The target is an IS3/IS911 family transposase from Bacillota, possibly a single domain of it.

Target sequence: MRIKGVRKNLTLEDRVEVVKHYLEISRDYSETAIKFEVSYQQVYQWVQKYNKFGVDGLIDRRGKRKAEDELTEVEKLKLNIKLLEAKNRRIELENAFLKKLNELEGV

Starting nanobody, numbered sequentially along the chain: QVQLQESGGGLVQAGGSLRLSCAASGSISRINSMGWYRQAPGKQRELVAAINSNGRTIYANSVKGRFTISRDNAANTVYLQMNSLKPEDTAVYYCNVLQTVGRGTFEDYWGQGTQVTVSS

Modelled complex:
């Protein structure tokens, strides 16, 4: 019997925060699942759908359409920008740290 | 701008220990990494240890196993625990903070330095 996971009735914004943490901080499905009290498979699927479709891939079309109708195109764009900026911050963090690692290797 | 205040340096006998601290204050935005460099007389400044905002650490080979870097994210403070000190560790130690100040723009901030002297 599949039980709807956290019974928190996760919103799009909640799912965006899960994906943001994965992309920027963790890059670890298990750690992210534990932190947000969701399943490993949920994090995996949300990340895959985000990679393929952006924020639109995170929209849960089950249940009432009212939640989707309450988001404007501007709000959806803001969420996409939020995730792109998080991904970019992670890349910049890794690049800056690689420069320090290269200093230690001396070559 | 960001101000860095080092403390904890001093004179110690070989084999001894010191703990350096560096607190960042001012216009803190998004810190990418904090770390320690050192410069002995007549030598170039060299990286000793660094820790990024995700907790990853790197160490110079000359200090690995003897020094431990750590940070307190809430206090924007980095620490360097220096054990089994050797005379060749004698140097001015500088705190370094790398911060994102705009899209794709990074700035390094440096402390004034704290002297560590290890006597034989």

All structures and binding effects described here are predicted by computation, not measured in a laboratory.

If S33D+R56I is made in the starting nanobody, our first reference, binding is likely to be poorer. Binder Ser33 in CDR1 and Arg56 in CDR2 both rest against target Phe97. The variant cannot be placed reliably on the target, so we cannot tell which replacement is responsible, and the reference stands.

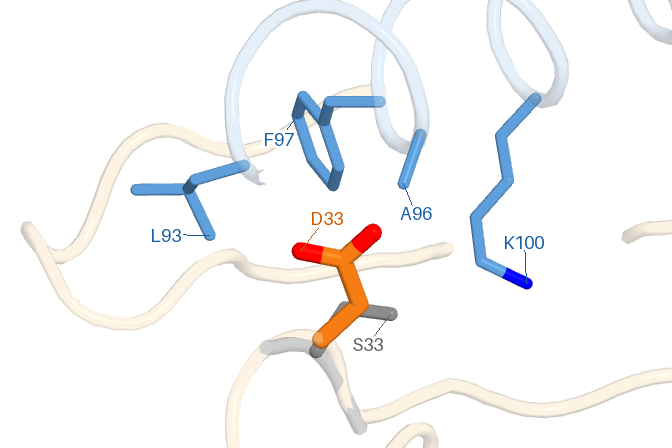
S33D is overlaid on the reference pose, with the old side chain gray, the new one orange, and target Leu93, Ala96, Phe97 and Lys100 blue. Dashes in these pictures mark polar contacts in a single prediction; the discussion ignores those that don't recur across predictions.

In terms of predicted binding, Y59W is a step backward from the reference. Binder Tyr59 in CDR2 only grazes target Leu104, and with tryptophan no dependable complex emerges. The larger ring may be hard to accommodate, but so marginal a contact explains little.

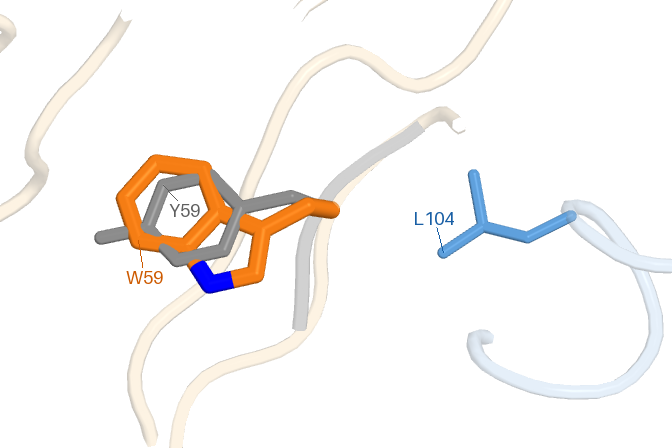
Y59W is overlaid on the reference pose beside target Leu104.

Against the target, the N96K design is predicted to perform far worse than the reference. Binder Asn96 in CDR3 hydrogen-bonds to target Lys100. A lysine here would bring one positive charge up to another, a plausible reason why the variant finds no convincing way to dock.

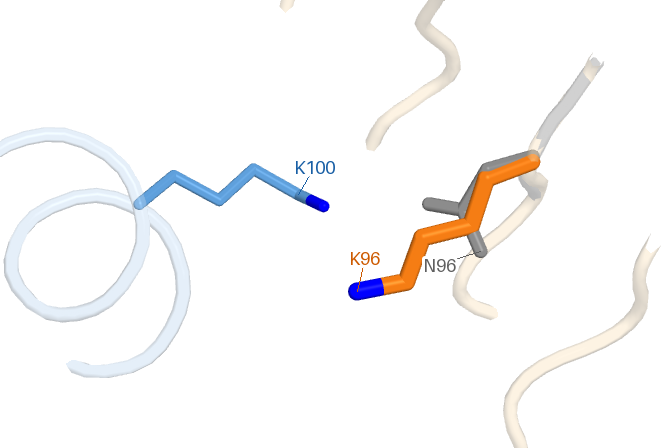
N96K is overlaid on the reference pose beside target Lys100.

Now, when it comes to S33D+F106L, predicted binding gets better. Binder Asp33 keeps the serine's contact with target Phe97 and adds a salt bridge to Lys100. In CDR3, Phe106 lies against target Glu92, whereas Leu106 also reaches the hydrophobic Leu93. Elsewhere, binder Arg30 shifts its packing from target Arg89 to Ile25, and framework Tyr37 loses its hydrogen bonds to target Lys100 and Glu103. Either charge pairing or a better hydrophobic fit could explain the gain, and both replacements enter the reference.

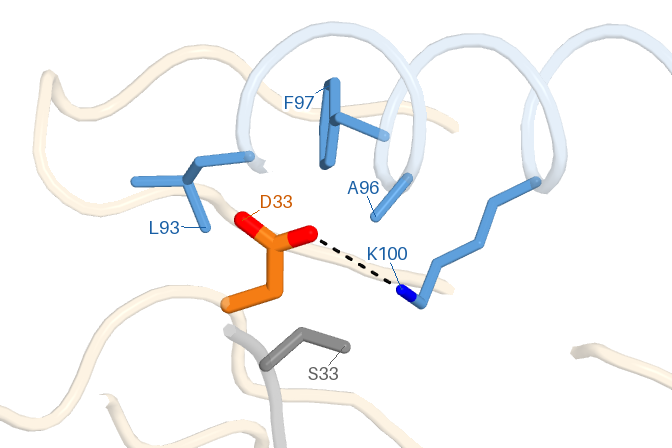
S33D is shown with target Leu93, Ala96, Phe97 and Lys100.

If I28V is made, binding is likely to be comparable. Neither isoleucine nor the smaller valine at this CDR1 position makes lasting contact with the target, which fits the neutral result. The reference keeps Ile28.

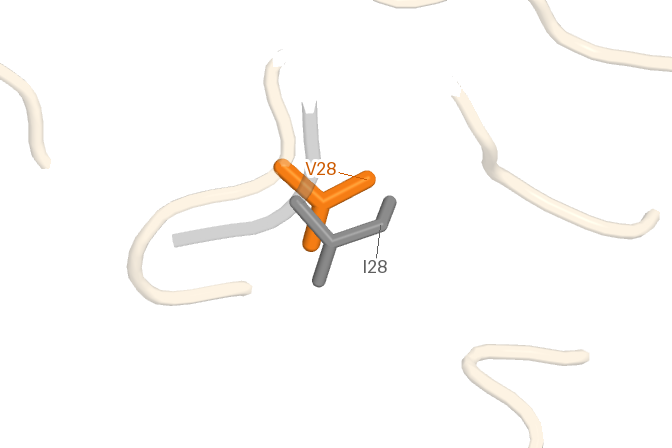
I28V is shown, with no target residue near enough to draw.

In terms of predicted binding, D33L+N52S is a large step backward. Binder Asp33 and CDR2 Asn52 both touch target Phe97, and Asp33 also pairs with target Lys100. Leucine cannot form that salt bridge, and serine has less reach than asparagine. Either loss might matter, but there is no reliable complex to inspect.

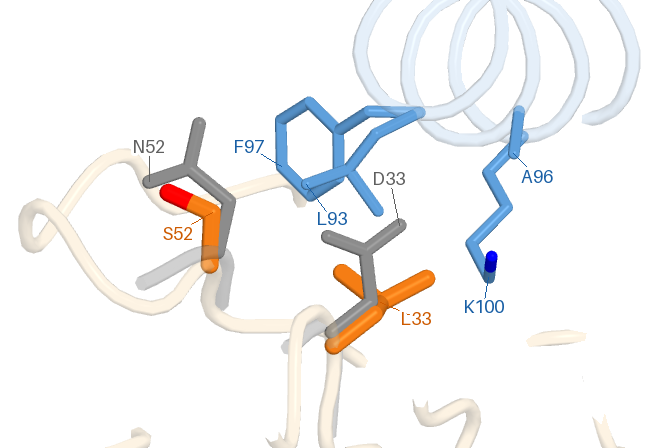
D33L+N52S is overlaid on the reference pose near target Leu93, Phe97 and Lys100.

Against the target, the N52P+Y59K design is expected to perform far worse than the reference. In CDR2, Asn52 meets target Phe97 and Tyr59 brushes target Leu104; the new residues' contacts are uncertain. Proline restricts the backbone and may distort the loop, while lysine trades an aromatic ring for a charge.

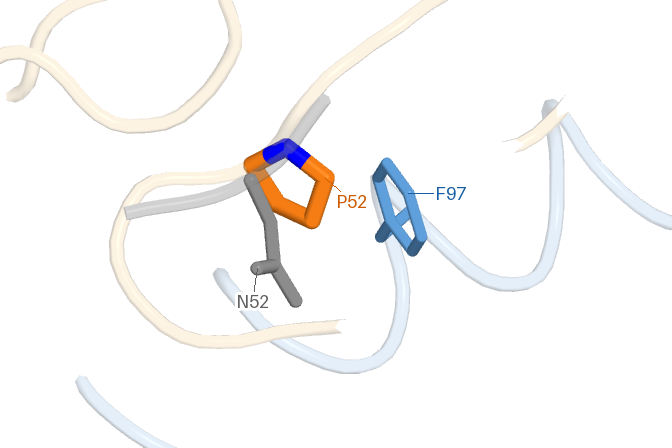
N52P is overlaid on the reference pose beside target Phe97.

With N32D+R56Y, predicted binding gets much worse. Binder Asn32 in CDR1 sits against target Leu93, and binder Arg56 against target Phe97. The variant has no well-defined placement. A charge beside the nonpolar leucine could be costly, as could a rigid ring in place of flexible arginine.

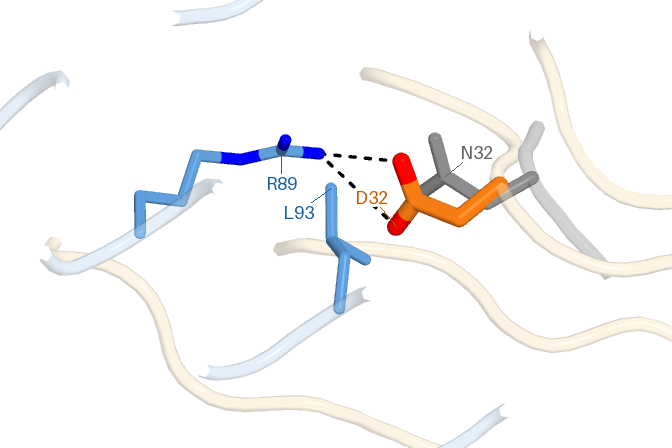
N32D is shown with target Arg89 and Leu93.

If A50F+R56W is made, binding is likely to be far poorer. In CDR2, little Ala50 lightly touches target Phe97 and Lys100, while Arg56 leans on that same phenylalanine. Adding large aromatic rings at both positions may overcrowd the patch, though without a trustworthy complex this remains an inference.

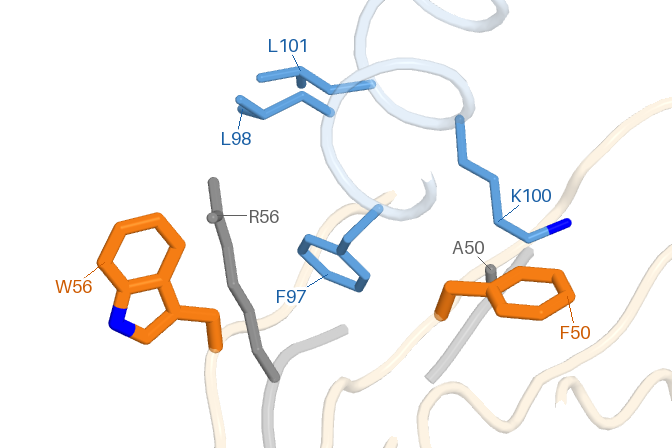
A50F+R56W is shown with target Phe97, Leu98, Lys100 and Leu101.

In terms of predicted binding, N52Y+N96W falls far behind the reference. Binder Asn52 contacts target Phe97, and binder Asn96 now only skims target Lys100. The variant does not settle into a clear position, and excess bulk is again a reasonable suspect, at either site or both.

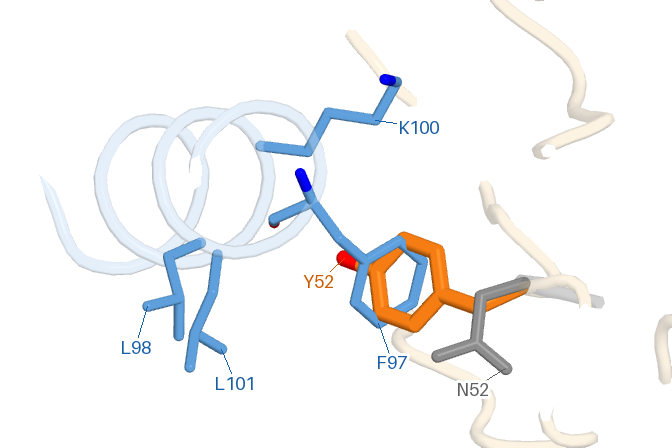
N52Y is overlaid on the reference pose near target Phe97, Lys100 and Leu101.

Against the target, the L106I design is predicted to perform far worse than the reference. Binder Leu106 fits against target Glu92 and Leu93, but its isomer yields no dependable complex. Isoleucine branches closer to the backbone, which suggests that shape matters here as well as hydrophobicity. A replacement that looks conservative need not be harmless.

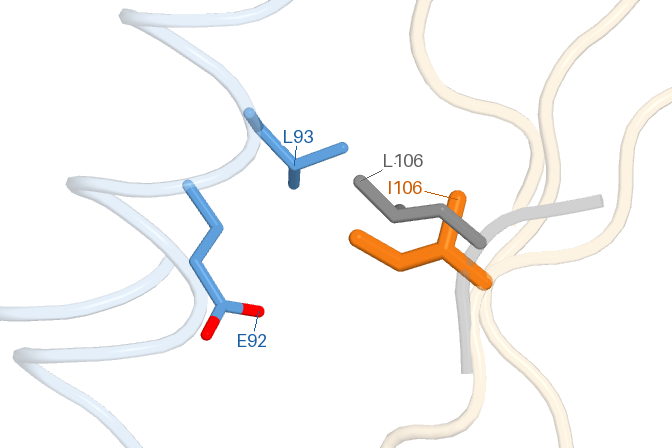
L106I is shown with target Glu92 and Leu93.

Now, when it comes to N54W+R56I, predicted binding gets better. In CDR2, Asn54 scarcely reaches target Arg90, whereas Trp54 lies against Arg90 and Ile25 and hydrogen-bonds to the Ile25 backbone. Tryptophan suits such a site because it combines a broad surface with a hydrogen-bond donor. Binder Ile56 preserves the arginine's contact with target Phe97, using a compact nonpolar side chain. The new contacts point toward Trp54, but neither replacement is tested alone. Both are carried forward.

Notice that the reference now contains S33D+R56I, the pair that was unfavorable in the starting nanobody. The effect of a replacement can depend on the rest of the sequence.

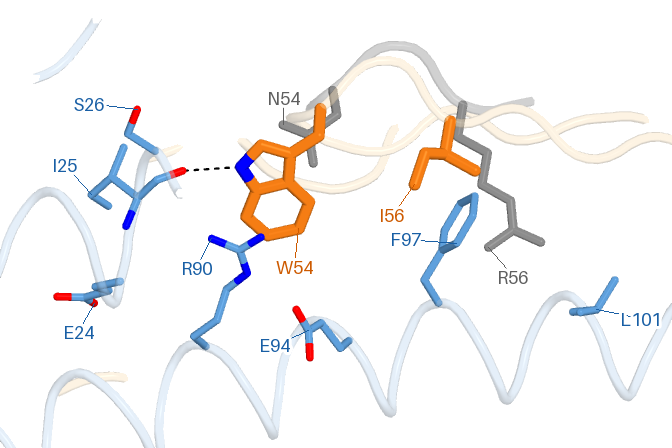
N54W+R56I is shown with target residues including Ile25, Arg90 and Phe97.

If N52M is made, binding is likely to be better. Binder Asn52 touches target Phe97, and the longer, flexible methionine reaches Glu94 as well. The surroundings adjust: binder Ile31 gains contact with target Glu24 and Leu93, and Trp54 gains target Glu94 but loses its hydrogen bond to Ile25. Binder Asn32 and Ile56 ease away from target Leu93 and Phe97, respectively. The added packing presumably outweighs these losses, and this design becomes the reference.

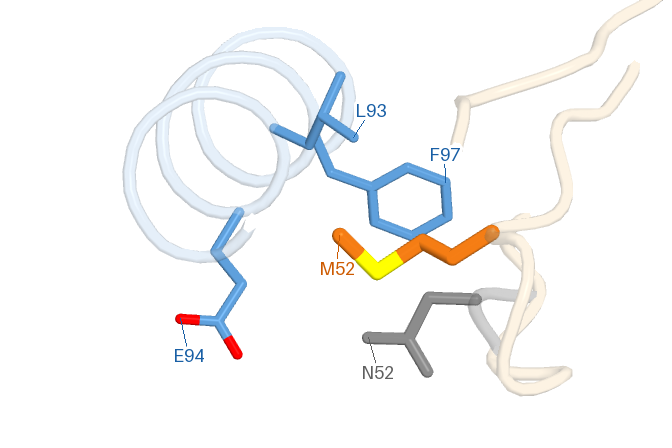
N52M is shown with target Leu93, Glu94 and Phe97.

In terms of predicted binding, D33F is a large step backward. In this reference, binder Asp33 nestles against target Leu93 and Phe97 without its earlier salt bridge, so we cannot simply blame a lost charge pair. Phenylalanine gives no credible complex. As with leucine earlier, a bulkier nonpolar side chain may not fit here.

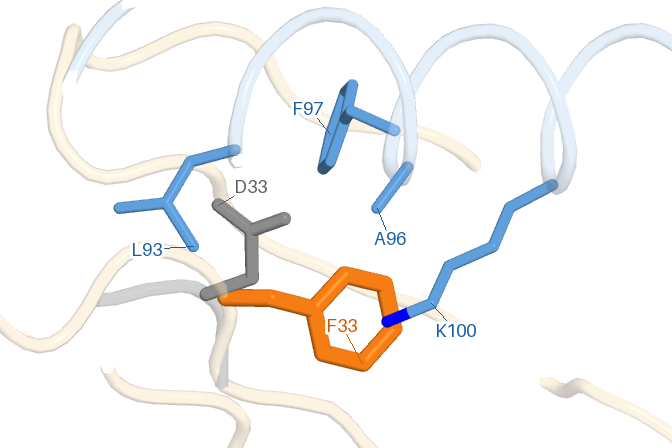
D33F is overlaid on the reference pose near target Leu93, Phe97 and Lys100.

Against the target, the G102D+L106F design is expected to perform far worse than the reference. In CDR3, the Gly102 backbone hydrogen-bonds to target Asn88, while Asp102 makes no persistent contact. Binder Phe106 extends the leucine's contact with target Glu92 to Leu93 and Ala96, so more contact at one position does not guarantee a better design. The loop may need glycine's flexibility, although the two effects cannot be separated.

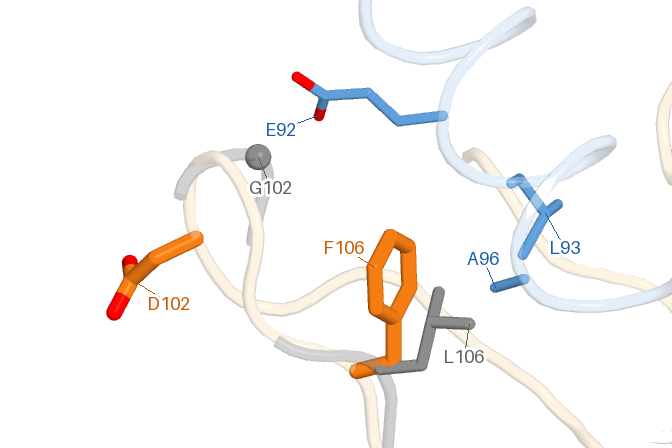
G102D+L106F is shown near target Glu92, Leu93 and Ala96, with the old binder overlaid on the new pose.

When it comes to I28V+S29P, predicted binding stays about where it was. Neither CDR1 position engages the target consistently, before or after replacement. The loop appears to tolerate proline here, but the reference is unchanged.

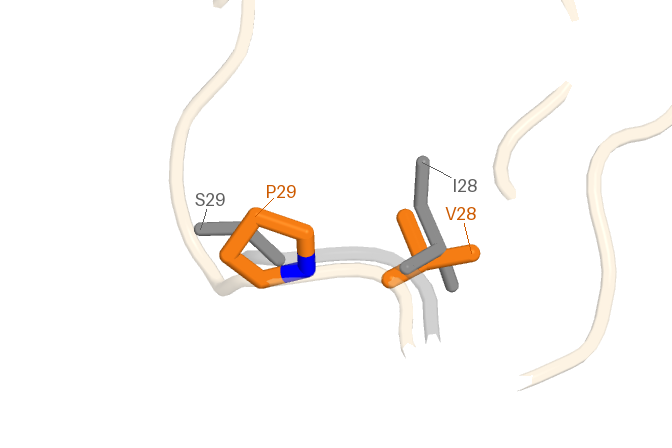
I28V+S29P is shown, with no target residue near enough to draw.

If N32T is made, binding is likely to be far poorer. Binder Asn32 has only a glancing contact with target Leu93, and the variant cannot be docked with confidence. The contacts do not explain so large an effect; perhaps asparagine helps shape CDR1.

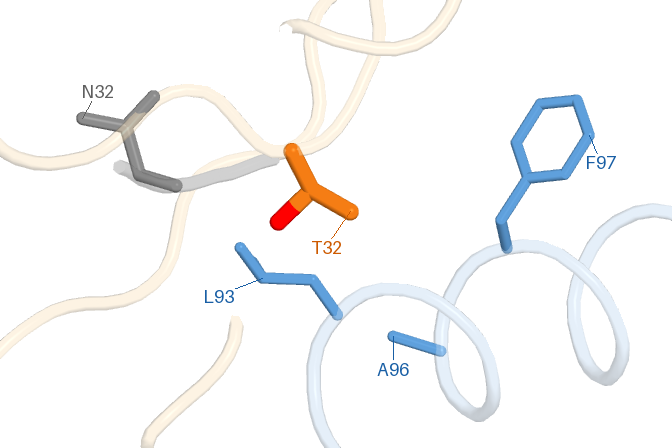
N32T is shown with target Leu93, Ala96 and Phe97.

In terms of predicted binding, S29P+M52N is an improvement over the reference. Binder Pro29, like the serine, has no lasting target contact. Returning to Asn52 keeps target Phe97 but gives up Glu94, which binder Trp54 also leaves. Binder Ile56 regains its packing against Phe97 as Ala50 loses it. These shifts do not clearly explain the gain, since methionine was favored earlier and proline was neutral alongside I28V. Proline might stiffen CDR1 in a way that suits Asn52. Both replacements are kept.

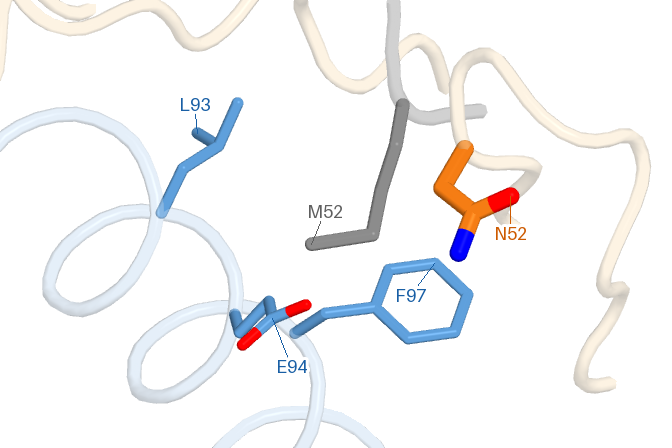
M52N is shown with target Leu93, Glu94 and Phe97.

This design is the best overall. It carries S29P+S33D+N54W+R56I+F106L, has a confidently modelled interface, and is predicted to bind far better than the starting nanobody.

Final sequence: QVQLQESGGGLVQAGGSLRLSCAASGSIPRINDMGWYRQAPGKQRELVAAINSWGITIYANSVKGRFTISRDNAANTVYLQMNSLKPEDTAVYYCNVLQTVGRGTLEDYWGQGTQVTVSS

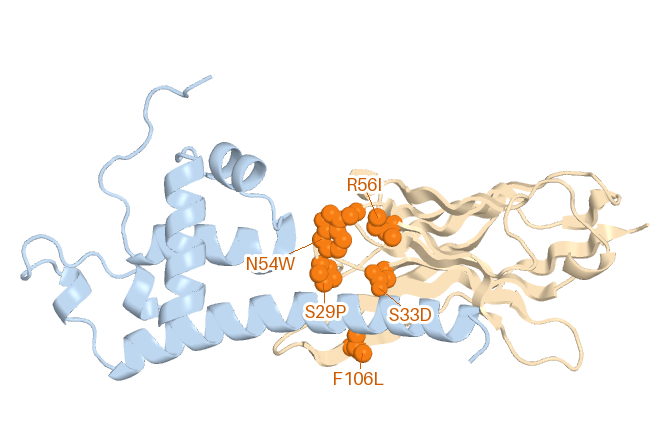
The whole final complex is shown with the target pale blue, the binder pale orange, and side chains that differ from the start as orange spheres.

So what does this target want? The predictions favor covering its hydrophobic helical face, from Leu93 through Phe97 to Leu104, mainly with aliphatic side chains. Binder Ile31, Leu98 and Leu106 meet target Leu93, binder Ile56 and Ile58 meet Phe97, and binder Leu47 and Ile58 reach Leu104. Close to Phe97, the favored binder residues are compact: aspartate at 33, alanine at 50 and asparagine at 52, where flexible methionine also serves.

Around this core, the predictions favor tryptophan at binder position 54, reaching target Ile25 and Arg90. In CDR3, Thr100 and Gly102 hydrogen-bond to target Arg89, and Arg103 forms a salt bridge with target Glu85, though positions 100 and 103 are never varied.

The predictions disfavor lysine at binder position 96, facing target Lys100, along with phenylalanine at 33, tryptophan at 59, isoleucine at 106 and replacing Asn32. Aromatic rings at 50, 52, 56 or 96, proline at 52 and aspartate at 102 also look best avoided, although that evidence comes only from paired replacements.